# Mutating a helical minibinder against a family 88 glycoside hydrolase

The binder covers a largely helical surface of a glycoside hydrolase family 88 protein from Micromonospora chalcea, where small glycine and alanine residues lie among tryptophans, leucines and a few charged side chains. The binder itself is a 76-residue minibinder, and every mutation below is made in it.

Target sequence: MYAARWDEDRGELDRPGPWGTGNGWVVAGIARALRLAPEWPGPLRAELAGHAEEVLTACLAYRGADGLFPDVLDDPAAFREANTAQLLGYAALTGVADGWLPRSWYDVGADLLAAAGRRVDGYGRVTGVSGAPDFAAPGISPEAQACHLLGHAALRSAQDSLSPG

Starting binder sequence: MSELEEKAEVAAEIVEKYGSDEGFLVAAAYMIASFIKDEKLKEKVLELFMKELEKVLDEEDKEKVKEIFKKVLKKR

The two are predicted to dock like this:
Amino acid sequence: MYAARWDEDRGELDRPGPWGTGNGWVVAGIARALRLAPEWPGPLRAELAGHAEEVLTACLAYRGADGLFPDVLDDPAAFREANTAQLLGYAALTGVADGWLPRSWYDVGADLLAAAGRRVDGYGRVTGVSGAPDFAAPGISPEAQACHLLGHAALRSAQDSLSPG
Amino acid sequence: MSELEEKAEVAAEIVEKYGSDEGFLVAAAYMIASFIKDEKLKEKVLELFMKELEKVLDEEDKEKVKEIFKKVLKKR
């Protein structure tokens, strides 16, 4: 279930161990699919939701005191990667908003976005993210900026879903 | 350049040219295709995302995304 980067040139894993951003994208993608396909059969939707919650729970075991994750989840020496928190936060908050995650995930999702928000620089860029071209070193990326915006939209949606009026 | 780096570069280009939603779908699709074991489930999600992307991507970008997609789906 945990993913590692694959190095096509060497025919081996580029980073042995579970990759934080990779797991984040899988869960966030499931959250998006559930939102896009409300007409899918209930058993299929429940299977996807259960998988997403399982991966979320597993990834959270590696959250550090800064609220962020190592780039390789089980390597505490790996750099503190910010987009994993944004992706997991997006998935958690979307799950709460759409009703397939328990409400207890709201505080978890909000805290993840807040942790990533502490990495936003004076120009509004999310720093310390794994992205093209290297993925092995901290930087900035357009997809992390997209995740920042979408995470905060999911926060708004979850807040609205929990407010009686 | 690794396959992952190529996928990320394509996703970044899509974010810059089309926007956050489109780039998100491309990145998520690549990761789902790479890591989800259930082939039927994987194919269903990827078909959904491609259908959404086809509404906005031009033909060149559709082919670019599809080509990387095919590489991932042919992996064991």

The structures are predictions, and every statement about binding is derived from them rather than from experiment. Each variant is compared with the working design, the best sequence up to that point.

## 1. Phe24Tyr

Phe24Tyr, in helix 2, gives a much poorer predicted binder and is dropped. Phe24 sits among target Trp25, Ala28, Arg32, Tyr90 and Leu150, whereas the variant cannot be placed reliably. This mostly nonpolar pocket probably has trouble accommodating an added hydroxyl.

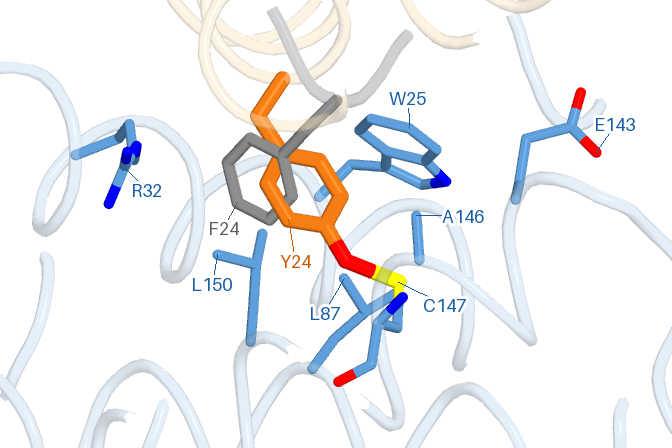
Phe24Tyr, with the old side chain in gray, the new one in orange, and target residues including Trp25, Arg32 and Leu150 in blue. Here and below, any dashes link polar atoms that lie close in one sampled model; a bond that most other predictions lack is treated as absent in the text.

## 2. Lys44Arg

With Lys44Arg in helix 3, predicted binding is far poorer, so lysine stays. Lys44 lies against target Trp40 and Leu44, and the variant has no dependable binding mode. Since charge is conserved, side-chain shape may be what matters.

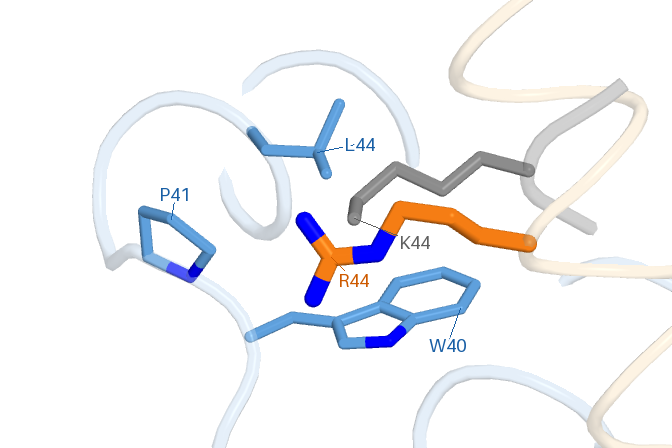
Lys44Arg beside target Trp40, Pro41 and Leu44.

## 3. Phe35Ile

Phe35Ile, late in helix 2, makes a poorer predicted binder and is set aside. The ring contacts target Ala3 and Val26; with isoleucine, the binder's placement is uncertain. A shorter, branched side chain may not span this patch.

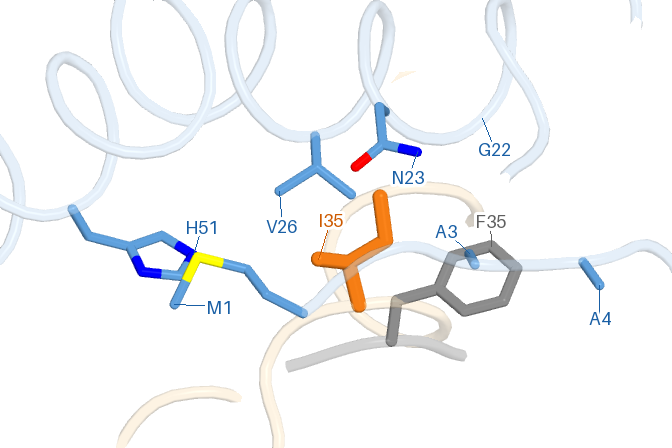
Phe35Ile laid onto the earlier design's pose, near target Ala3, Gly22 and Val26.

## 4. Glu3Leu/Gly23Phe

Glu3Leu/Gly23Phe yields a better predicted binder and becomes the working design. Neither original residue touches the target consistently. Now Leu3 in helix 1 meets target Glu8, and Phe23 in helix 2 rests against target Trp25, Glu143 and Ala146. Elsewhere, binder Lys7 gains a salt bridge to target Glu8, while binder Leu4 and Val45 reach target Phe135 and Ala33, respectively. The ring plausibly fills space that glycine leaves empty, although neither mutation is tested alone.

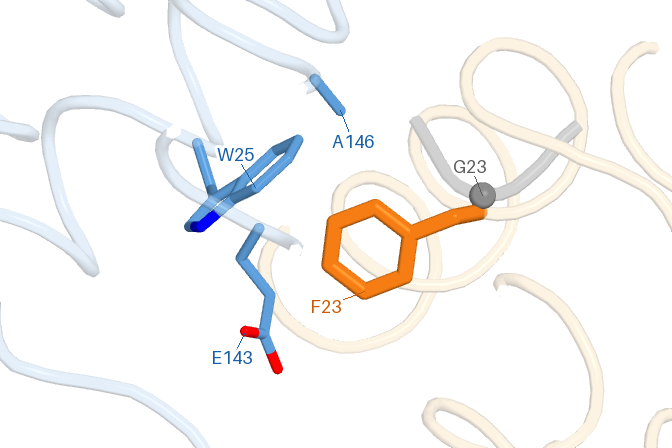
Gly23Phe with target Trp25, Glu143 and Ala146.

## 5. Leu4Ile

Leu4Ile, in helix 1, leaves predicted binding about the same and is not adopted. Leu4 contacts target Phe135 and shares a backbone hydrogen bond with target Glu8, while isoleucine only grazes target Glu8, Asp14 and Pro133. Those leucine contacts appear to contribute little.

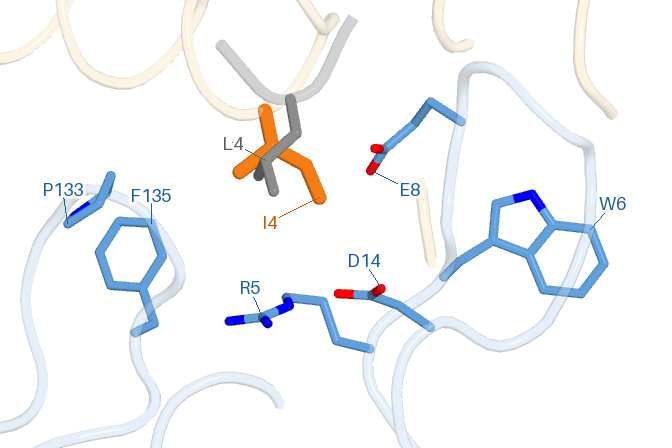
Leu4Ile among target Glu8, Asp14, Pro133 and Phe135.

## 6. Leu3Ile/Ala28Phe

The Leu3Ile/Ala28Phe variant is a far poorer predicted binder and is discarded. Ile3 keeps the contact with target Glu8. In helix 2, Ala28 touches target Trp25, and phenylalanine extends to target Ala28, Gly29 and Arg32 as well. However, binder Phe24 trades target Ala28 for Ala146 and Cys147, binder Ser20 leaves target Ala146, and binder Asp21 loses its salt bridge to target Arg32. Crowding by the new ring is a plausible cause, though Leu3Ile may contribute.

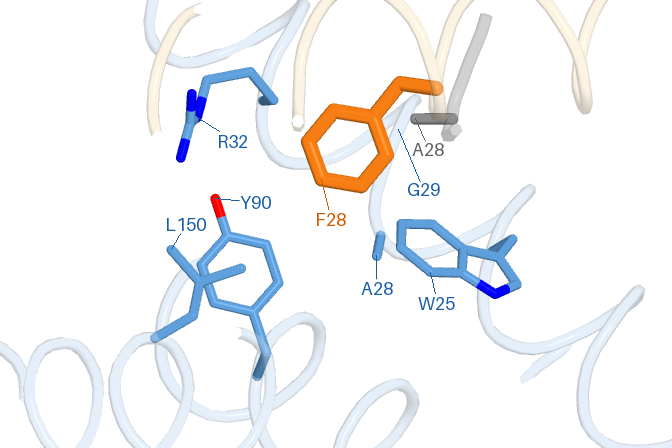
Ala28Phe facing target Trp25, Ala28, Gly29 and Arg32.

## 7. Phe49Leu

Predicted binding is much poorer with Phe49Leu, and phenylalanine is retained. From helix 3, Phe49 covers target Gly29, Arg32, Ala33 and Leu36; the variant finds no convincing position. A broad ring probably fills the hollow over glycine and alanine more fully than leucine can.

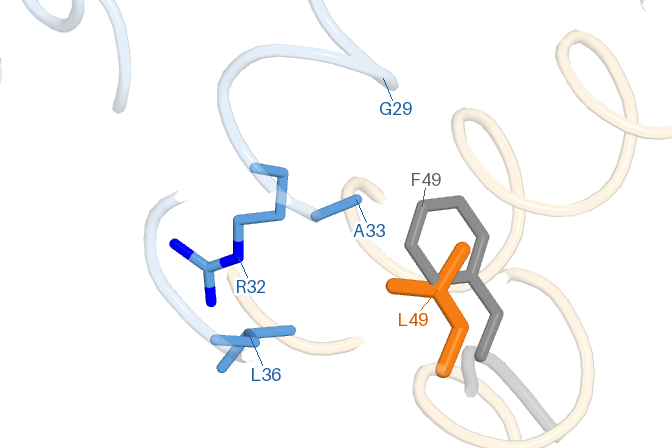
Phe49Leu against target Gly29, Arg32, Ala33 and Leu36.

## 8. Ile32Lys

Ile32Lys, in helix 2, produces a much poorer predicted binder and is rejected. Ile32 lies over target Gly29, and the lysine variant cannot be positioned with confidence. Burying a charge against this nonpolar stretch is likely to be costly.

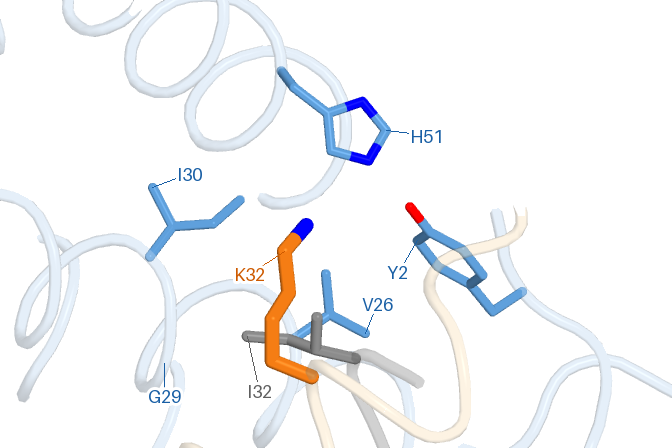
Ile32Lys near target Val26, Gly29 and Ile30.

## 9. Leu3Ala/Lys75Ser

Leu3Ala/Lys75Ser is far poorer as a predicted binder, and neither mutation is kept. Leu3 and the C-terminal loop residue Lys75 both touch target Glu8, with the lysine also hydrogen bonding to its backbone. Neither shorter replacement holds a steady contact. Releasing this target loop may explain the loss, but each mutation's share is unknown.

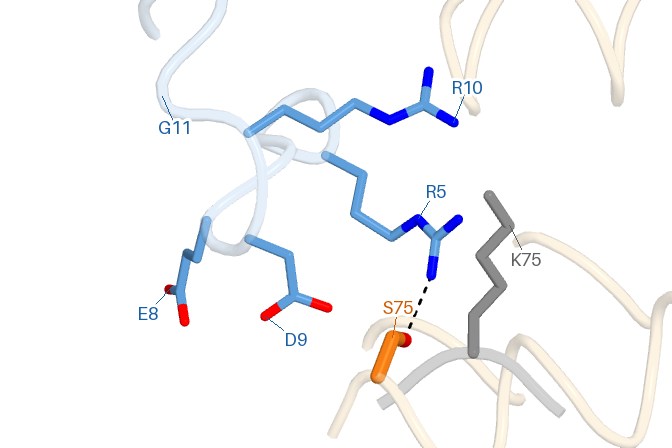
Lys75Ser beside target Arg5, Glu8 and Asp9.

## 10. Phe24Tyr/Leu48Val

Phe24Tyr/Leu48Val results in a much poorer predicted binder, leaving the working design unchanged. Phe24 occupies the pocket by target Tyr90, and Leu48 in helix 3 contacts target Ala33, Leu36, Ala37 and Trp40. The variant has no reliable placement. Given variant 1, tyrosine could account for this, so the effect of valine is unresolved.

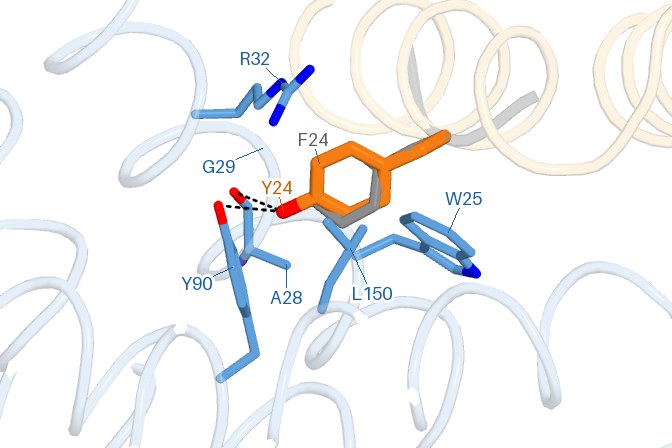
Phe24Tyr among target Trp25, Arg32, Tyr90 and Leu150.

## 11. Asp38Gly/Phe49Met

Asp38Gly/Phe49Met makes predicted binding far poorer and is dropped. Glycine removes a binder loop charge that lies near the like-charged target Glu47, and forms no lasting contact. Met49 still touches target Gly29 but gives up Arg32, Ala33 and Leu36. Together with variant 7, this points to the missing ring, although a more flexible loop could also hurt.

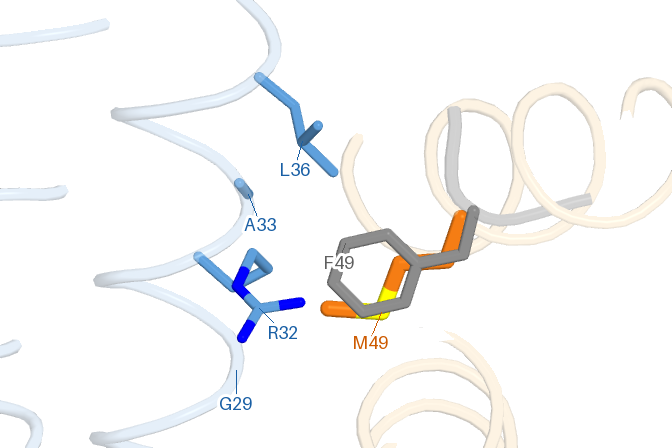
Phe49Met with target Gly29, Arg32, Ala33 and Leu36.

## 12. Val15Leu

Val15Leu, in helix 1, gives a better predicted binder and is carried forward. Valine only brushes target Pro142, whereas leucine settles against both Pro142 and Ala146. Its extra length seems to close a small nonpolar gap.

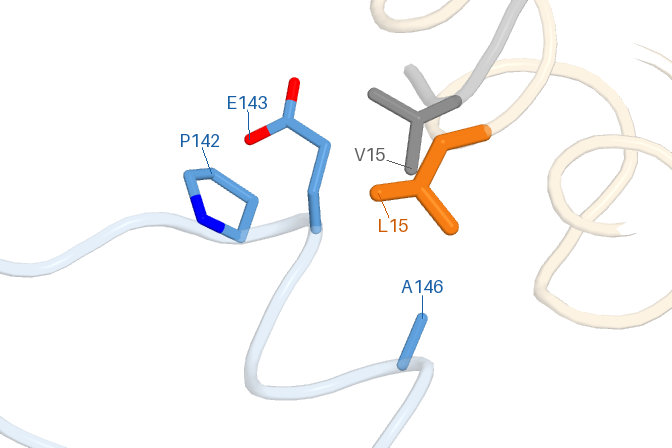
Val15Leu next to target Pro142, Glu143 and Ala146.

## 13. Leu4Ile

On the updated working design, Leu4Ile is neither a clearly better nor a clearly poorer predicted binder, so leucine remains. Position 4 exchanges target Phe135 for Asp7 and Asp14. Binder Phe35 gains target Gly22, while binder Leu15 loses target Ala146. As in variant 5, contacts around position 4 seem to rearrange at little cost.

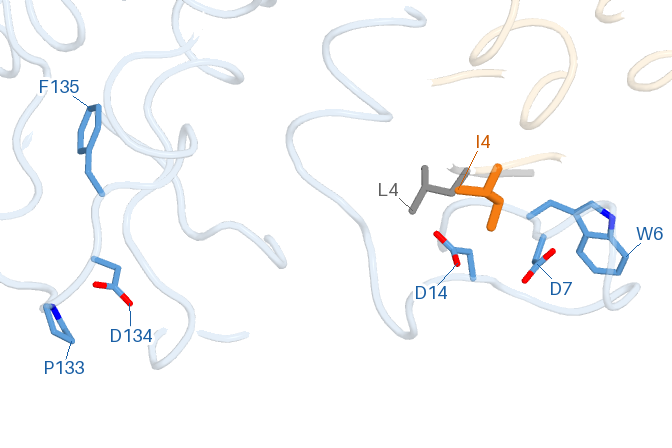
Leu4Ile near target Asp7, Asp14 and Phe135.

## 14. Leu15Val/Leu48Gln

Leu15Val/Leu48Gln is a much poorer predicted binder and is not retained. Leu15 contacts target Pro142 and Ala146, and Leu48 lies in the nonpolar patch around target Trp40; the variant's position is uncertain. Because Val15 merely restores the working design from variant 4, polar glutamine in that patch is the likely reason a defined complex is lost.

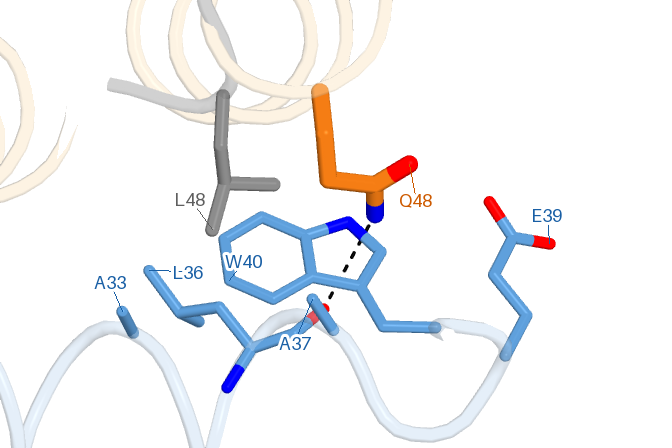
Leu48Gln facing target Ala33, Leu36, Ala37 and Trp40.

## 15. Met31His/Ser34Met

With Met31His/Ser34Met in helix 2, the design is a better predicted binder, and both mutations are kept. Met31 touches target Trp19 and Trp25, whereas histidine retains only Trp25. Position 34 has no consistent target contact before or after. These contacts do not explain the gain, and neither mutation can be credited alone.

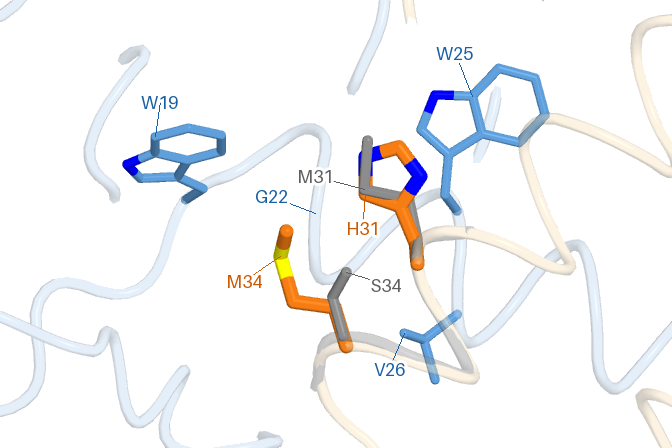
Met31His/Ser34Met with target Trp19, Gly22, Trp25 and Val26.

## 16. Ile32Leu

Ile32Leu makes a better predicted binder and joins the working design. Isoleucine here contacts target Val26 and Gly29, while leucine contacts Gly29 and Ile30. Binder Leu4 gains target Arg5 and Trp19, and binder Leu25 gains target Arg32. Meanwhile, binder Ala8, Leu15 and Phe35 lose target Phe135, Ala146 and Ala4, respectively. Unlike lysine, leucine keeps the site nonpolar, and its branching may suit the surface and the helix better than that of isoleucine.

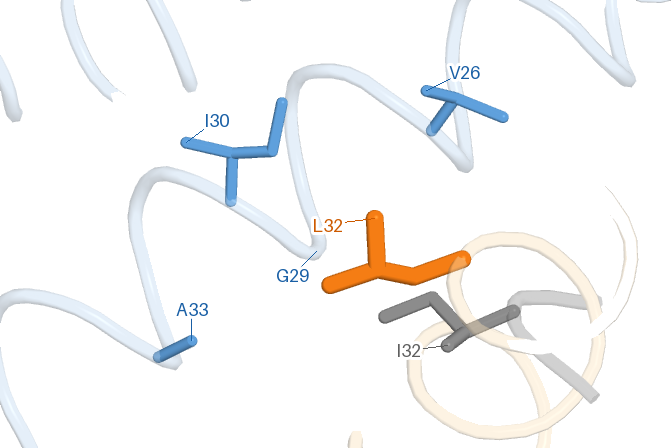
Ile32Leu against target Val26, Gly29, Ile30 and Ala33.

## The final design

The best design carries Glu3Leu/Val15Leu/Gly23Phe/Met31His/Ile32Leu/Ser34Met. It is a far better predicted binder than the start, with a confidently modelled interface. In this model, binder His31 hydrogen bonds to target Tyr2, which binder Met34 and Phe35 also touch.

Final sequence: MSLLEEKAEVAAEILEKYGSDEFFLVAAAYHLAMFIKDEKLKEKVLELFMKELEKVLDEEDKEKVKEIFKKVLKKR

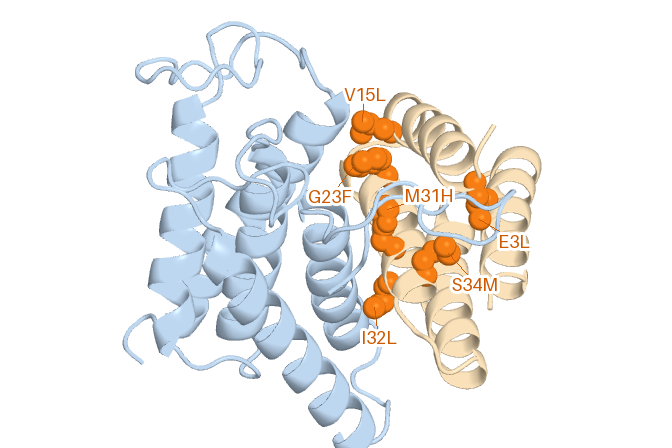
The final complex, with the target in pale blue, the binder in pale orange, and side chains that differ from the start as orange spheres.

## What the predictions favor

The predictions favor a closely fitted nonpolar face on binder helices 2 and 3, laid along the target from Trp25 to Trp40. Phenylalanine is preferred at binder positions 24, 35 and 49, leucine at 32 and 48, and lysine over arginine at 44. Binder Leu15 extends this face toward target Pro142. The Leu3/Phe23 and His31/Met34 combinations are supported only as pairs, while position 4 accepts either leucine or isoleucine.

They disfavor a hydroxyl at binder position 24, lysine at 32, glutamine at 48, and smaller aliphatic replacements for the rings at 35 and 49. Paired mutations suggest, less firmly, keeping binder Ala28 small and preserving the reach of binder Leu3 and Lys75 to target Glu8.